Side-chain substitutions in a minibinder against D-dopachrome decarboxylase

The surface that the binder covered on D-dopachrome decarboxylase ran from a hydrophobic stretch at the start of the chain to the end of a helix and the loop beyond it, where exposed backbone offered hydrogen-bonding partners. All structures and outcomes described here came from computational models, and none was checked by experiment.

The target sequence was: AIFVLLPAMPFLELDTNLPANRVPAGLEKRLCAAGASILGKPADRINVTVRPGLAMALNGSTEPCAQLSVFSIGVVGTAEDNRSHSAHFFEFLTKELALDEDRILIRFFPVEPWQIGKKGTVVTFL

The starting binder, a helical protein of 80 residues, was: SKFSEELIEEVLEVLKKQYEYLKEFSKEDFKRYVFNMSKHNIPKELGFTDEDLKELAEILYELFQEYVKEMRKKEGLENQ

Structure prediction before any mutation:
């Protein structure tokens, strides 16, 4: 076969001090779709957690803010790729959360299959 | 076309398996997905440029929309 899918198990964790009632309903599903589009990974393989109502300071300010942590096997290993991902995630997050871009930060974490536990083993052996 | 029929069919089959998630994507989100998925999964030795992969995404968007239309027609018959 010419086309072979790479392993997929991205984790997207969104932390925010916005109260839960200020986080749009269905954001976790839309973030799954956005993550799939941006990372090029199947949407049914994207794991999303949204944690609202947190005590947070971003750049020393407790004004409304958010932080996205992106964990992925492959695709987040270079500055150039992450620059592109950042631009698209910022577009998504500023719109969904009604936050200015200076109130959002994103962290990228390349992970290996052996760092992900699934079915009592690690992704390496699945 | 610079894309073999085999390549197009292989990518399309991957997309069809994701029908339930992809049928609701905007054109922009769908094409971005196909572009990024293709860039990471098509062998680099085939020499496709980013512009080639954008063209591939456009082709696959049109083919996938034909599939969506067919599937919605089938769903309508099953609901009768």
């Amino acid at each position: 076969a010419i086309f072979v899918l790479l392993p997929a198990m991205p984790f997207l964790e969104l932390d925010t001090n916005l109260p839960a009632n200020r986080v749009p309903a269905g954001l976790e599903k839309r973030l799954c779709a956005a993550g799939a589009s941006i990372l090029g990974k199947p949407a049914d393989r994207i794991n999303v957690t949204v944690r609202p109502g947190l005590a947070m300071a971003l750049n020393g300010s407790t004004e409304p803010c958010a932080q996205l942590s992106v964990f992925s096997i492959g695709v987040v290993g270079t500055a150039e790729d992450n620059r592109s991902h950042s631009a698209h995630f910022f577009e998504f997050l500023t719109k969904e959360l009604a936050l200015d871009e200076d109130r959002i930060l994103i962290r990228f974490f390349p992970v290996e299959p052996w760092q992900i536990g699934k079915k009592g083993t690690v992704v390496t052996f699945l | 076309s610079k894309f073999s029929e085999e390549l197009i069919e292989e990518v399309l089959e991957v997309l069809k398996k994701q029908y339930e998630y992809l049928k609701e994507f905007s054109k922009e989100d769908f094409k971005r997905y196909v572009f990024n998925m293709s860039k990471h999964n098509i062998p680099k030795e085939l020499g496709f440029t980013d512009e080639d992969l954008k063209e591939l995404a456009e082709i696959l968007y049109e083919l996938f929309q034909e599939y969506v239309k067919e599937m919605r027609k089938k769903e309508g018959l099953e609901n009768q």

The binder's first helix laid L7, E10, V11 and V14 along target I2 and F3, then reached the target loop at P42 to D44. Its second helix lay across target S37 to P42 and also met F3 to L6. Each round altered the best design so far, called the parent.

1. D29H, early in the binder's second helix, ranked far lower than the parent. The aspartate had been linked to target S37 by a backbone hydrogen bond, and with histidine the binder could not be placed reliably. A small or acidic side chain may have suited this spot.

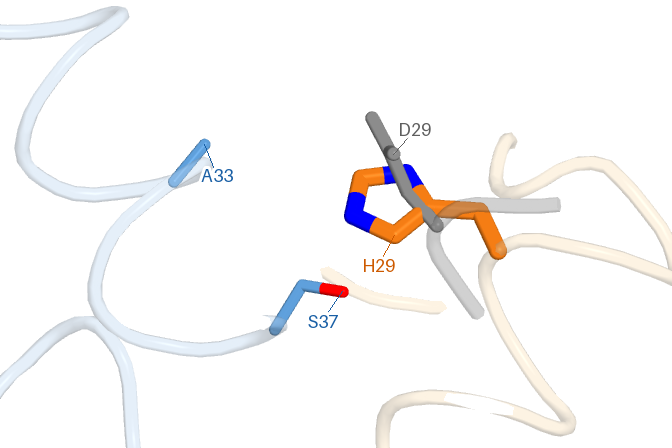
D29H is shown near target A33 and S37, with the old side chain gray, the new one orange and target residues blue. Here and below, any dashes link polar atoms that lie close in one sampled model; a bond that most other predictions lack is treated as absent in the text.

2. Q18W, in the first helix, underperformed in silico. Tryptophan kept the glutamine's contact with target P42 and reached D44, but neighboring contacts shifted, and binder F25 left target A33. The bulky ring perhaps disturbed the fit.

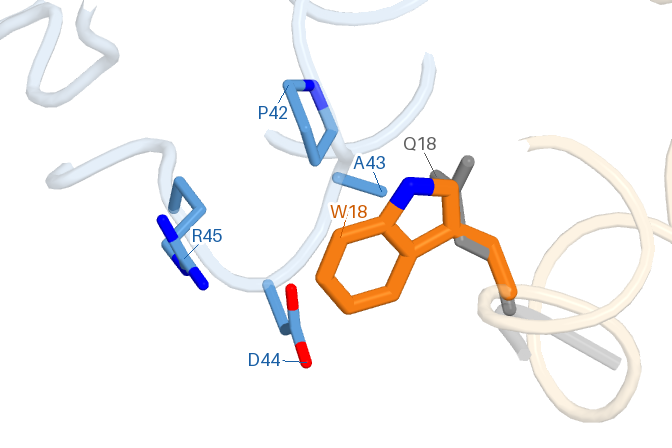
Q18W is shown with target P42, A43, D44 and R45.

3. The predicted effect of R32L, in the second helix, was negative. Arginine had rested against target S37, I38 and H88, whereas leucine no longer reached I38. The position seemed to benefit from arginine's length or its charged tip.

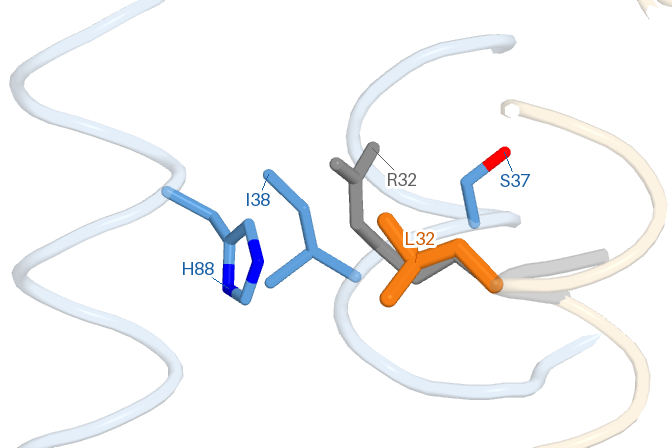
R32L appears beside target S37, I38 and H88.

4. E10Q, in the first helix, left the ranking essentially unchanged, and the parent stayed. Glutamine gave up packing against target A1 and I2 but still hydrogen-bonded to the backbone of I2 and F3. The negative charge therefore looked dispensable.

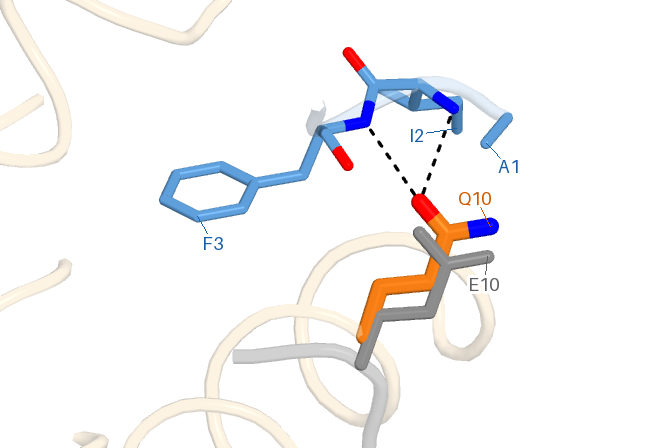
E10Q is drawn with target A1, I2 and F3.

5. Y33H in the second helix and D50N in the third together outperformed the parent in silico, and both were carried forward. Tyrosine had lain over target S37 and G40 to P42. Histidine stayed against G40 and K41 and hydrogen-bonded to the backbone of target A36, while its own backbone bonded to that of S37. Binder R32 gained a hydrogen bond to target S37 as binder N36 lost its own, and binder K39 formed a salt bridge with target D81. Position 50 had no lasting contact in either form, though this round alone could not divide the credit.

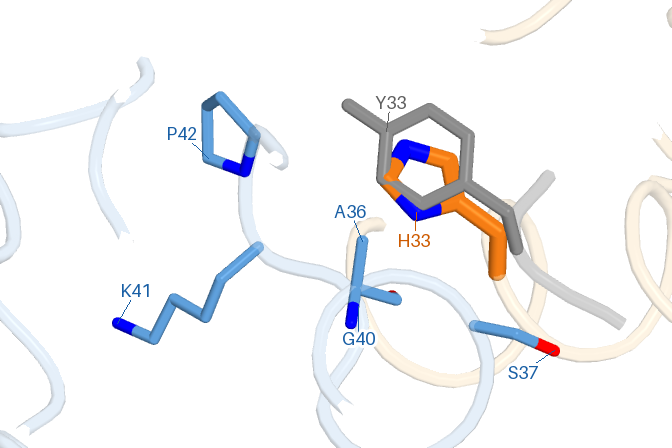
Y33H is shown among target A36, S37, G40, K41 and P42.

6. E10A was expected to reduce affinity sharply. Alanine had no side-chain group to bond to the backbone of target I2 and F3, and no dependable complex emerged. Since glutamine had been tolerated, that hydrogen bonding was probably what mattered.

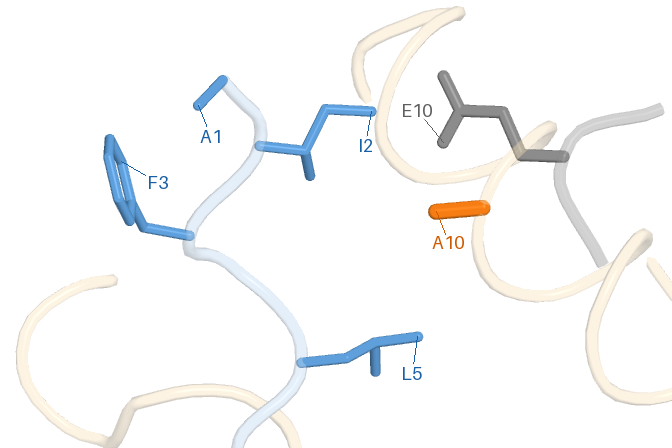
E10A appears with target A1, I2, F3 and L5.

7. The calculation disfavored Y21E, late in the first helix. Glutamate kept the tyrosine's contact with target A43 and added a hydrogen bond to its backbone, but binder M37 and P43 lost touch with target L5 and I2, respectively. A negative charge near target D44 may have been costly.

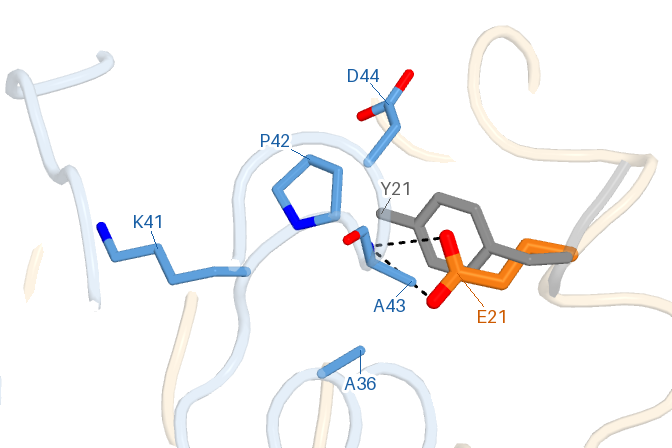
Y21E is drawn with target A36 and K41 through D44.

8. R32D underperformed badly in silico. In this parent, arginine hydrogen-bonded to target S37 and H88 and leaned on I38; with aspartate, the model found no convincing binding arrangement. Lost reach and reversed charge were both plausible causes.

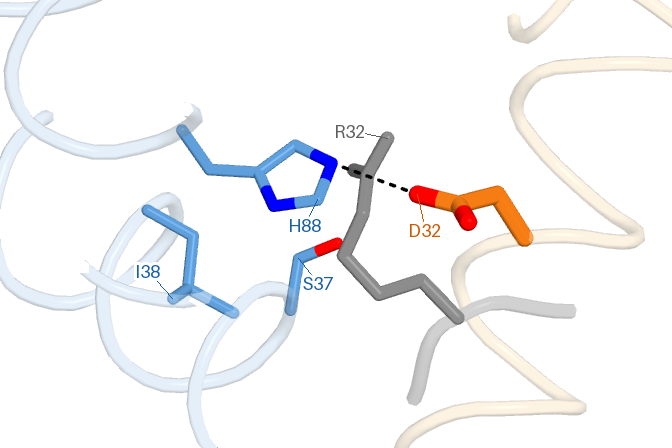
R32D is shown beside target S37, I38 and H88.

9. H33Y, which restored tyrosine while keeping N50, ranked lower. The position's hydrogen bonds to the backbone of target A36 and S37 disappeared, as did those from binder R32 to target S37 and binder H40 to target D81. This reversal isolated a benefit of histidine, whose smaller, polar ring apparently fitted the end of the target helix better.

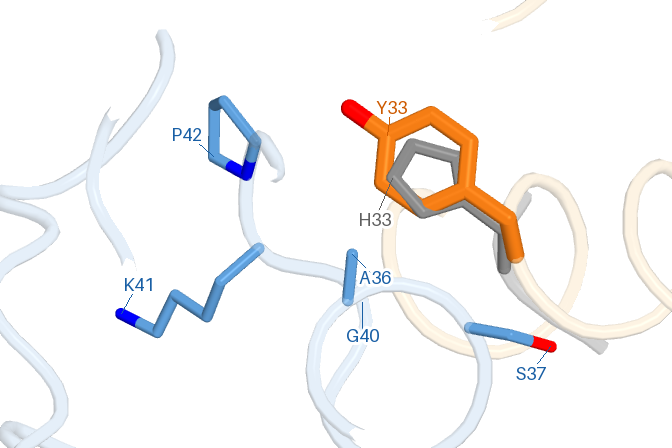
H33Y appears among target A36, S37, G40, K41 and P42.

10. Q18E was expected to enhance affinity, and it became part of the parent. Glutamate sat against target P42 just as glutamine had, so the contacts did not explain the gain.

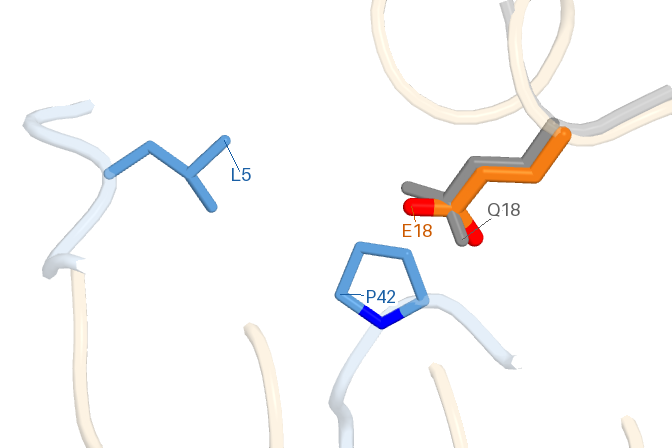
Q18E is drawn with target L5 and P42.

11. V11W in the first helix, combined with H33Y, had a strongly negative predicted effect. Tryptophan extended the valine's contact with target F3 to L5, but binder E10 and Y21 lost hydrogen bonds to the backbone of target F3 and A43. Tyrosine again gave up the histidine's hydrogen bonds. Crowding at position 11 may have added to that cost, but V11W was never tried alone.

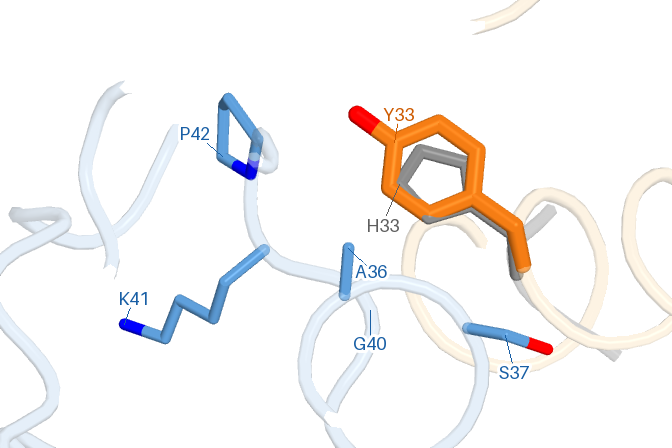
The H33Y substitution is shown with target A36, S37, G40, K41 and P42.

12. R32N was heavily disfavored by the calculation. Without the arginine spanning target S37, I38 and H88, the binder's placement became uncertain. Neutral asparagine thus fared like aspartate, and leucine's milder loss suggested that arginine's nonpolar stem mattered as well as its tip.

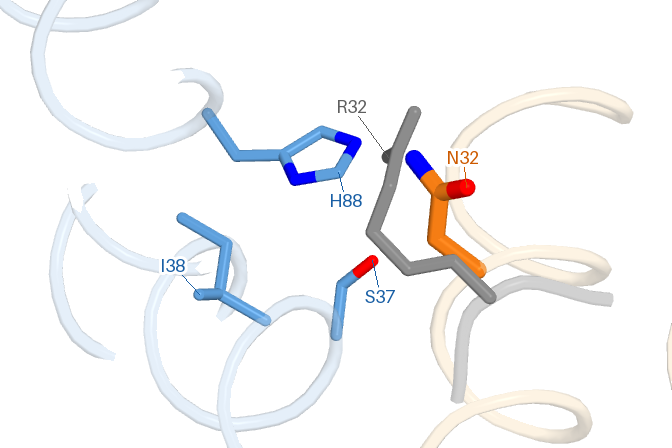
R32N appears next to target S37, I38 and H88.

13. Y21F ranked lower than the parent. The ring still touched target P42, A43 and D44, but the hydrogen bond that tyrosine made to the A43 backbone in this parent was gone. That pointed to a role for the hydroxyl.

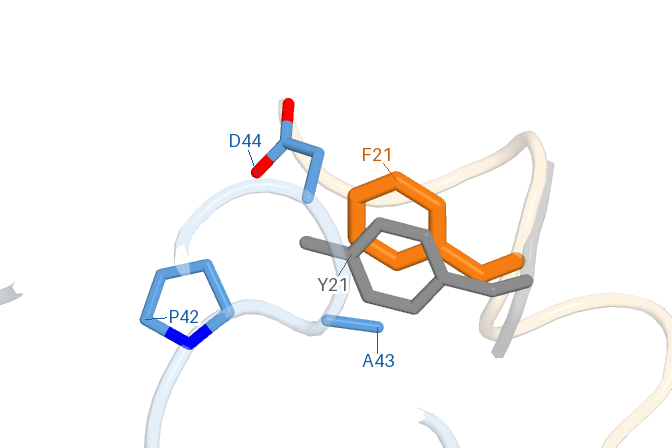
Y21F is drawn beside target P42, A43 and D44.

14. With Y21T, the predicted effect was about neutral, and tyrosine was retained. Threonine touched only target A43 and made no hydrogen bond to its backbone. Neither the ring nor that bond seemed essential, although threonine did keep a hydroxyl at the position.

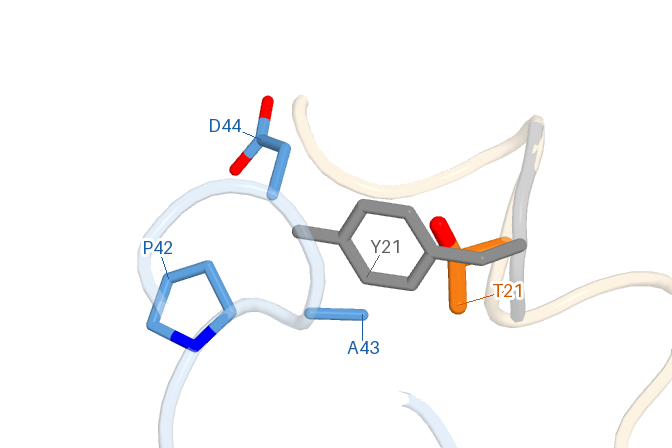
Y21T is shown with target P42, A43 and D44.

15. Y21L underperformed in silico by a wide margin. Leucine met target A33 and A43, giving up P42, D44 and the backbone hydrogen bond. Threonine had tolerated the same losses, so contacts alone did not account for the drop. Taken together, the variants suggested a preference for an uncharged side chain bearing a hydroxyl.

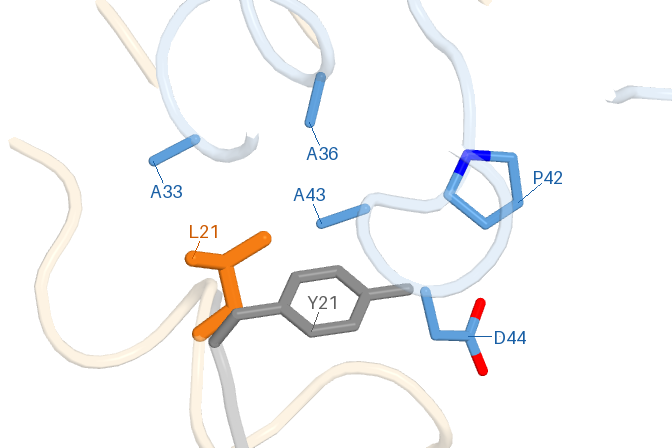
Y21L appears with target A33, A36, P42, A43 and D44.

16. N36V, in the second helix, was favored by the calculation and kept. Asparagine had hydrogen-bonded to the backbone of target I38, whereas valine settled against L39 and G40. Binder D29 gained packing with target S37, while binder Y21 lost its contact with target P42 and its bond to A43. A compact nonpolar fit apparently outweighed the lost hydrogen bonding.

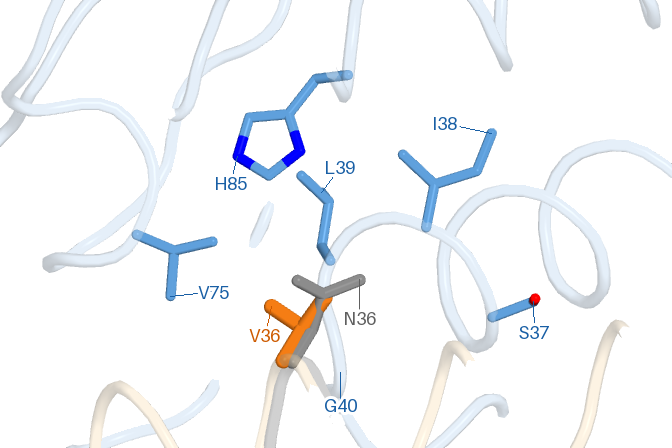
N36V is drawn with target S37 through G40, V75 and H85.

The best design came from round 16. It carried Q18E, Y33H, N36V and D50N, ranked far higher than the start, and had a confidently predicted interface.

Its sequence was: SKFSEELIEEVLEVLKKEYEYLKEFSKEDFKRHVFVMSKHNIPKELGFTNEDLKELAEILYELFQEYVKEMRKKEGLENQ

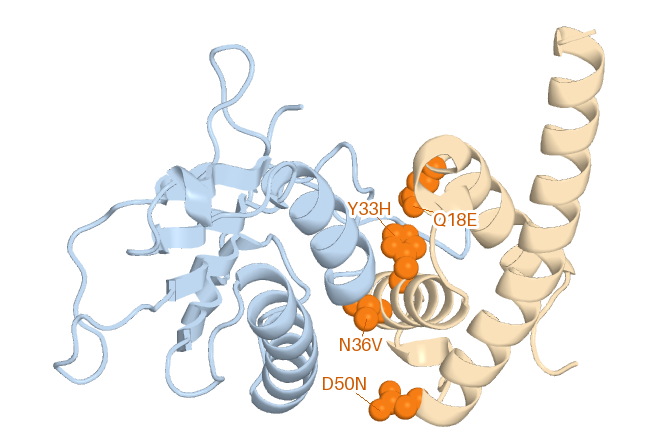
The final complex is shown with the target pale blue, the binder pale orange and side chains that differ from the start as orange spheres.

Overall, the predictions favored a binder that combined nonpolar packing with hydrogen bonds to the target's exposed backbone. Binder L7, V11, V14, M37 and I42 surrounded target F3, and binder N41 bonded to the backbone of target V4 and L6, although none of these was varied alone. In the first helix, the calculation preferred glutamate or glutamine at position 10 for backbone bonding, glutamate at 18, and tyrosine or threonine at 21. In the second, around target A36 to G40, it preferred aspartate at 29, the long arginine at 32, a hydrogen-bonding histidine at 33 and a compact valine at 36.

The predictions argued against alanine at binder position 10, tryptophan at 18, acidic or wholly nonpolar residues at 21, histidine at 29, shorter side chains at 32 and tyrosine at 33, with tryptophan at 11 also suspect. On this surface, touching more of the target was not enough to improve predicted binding.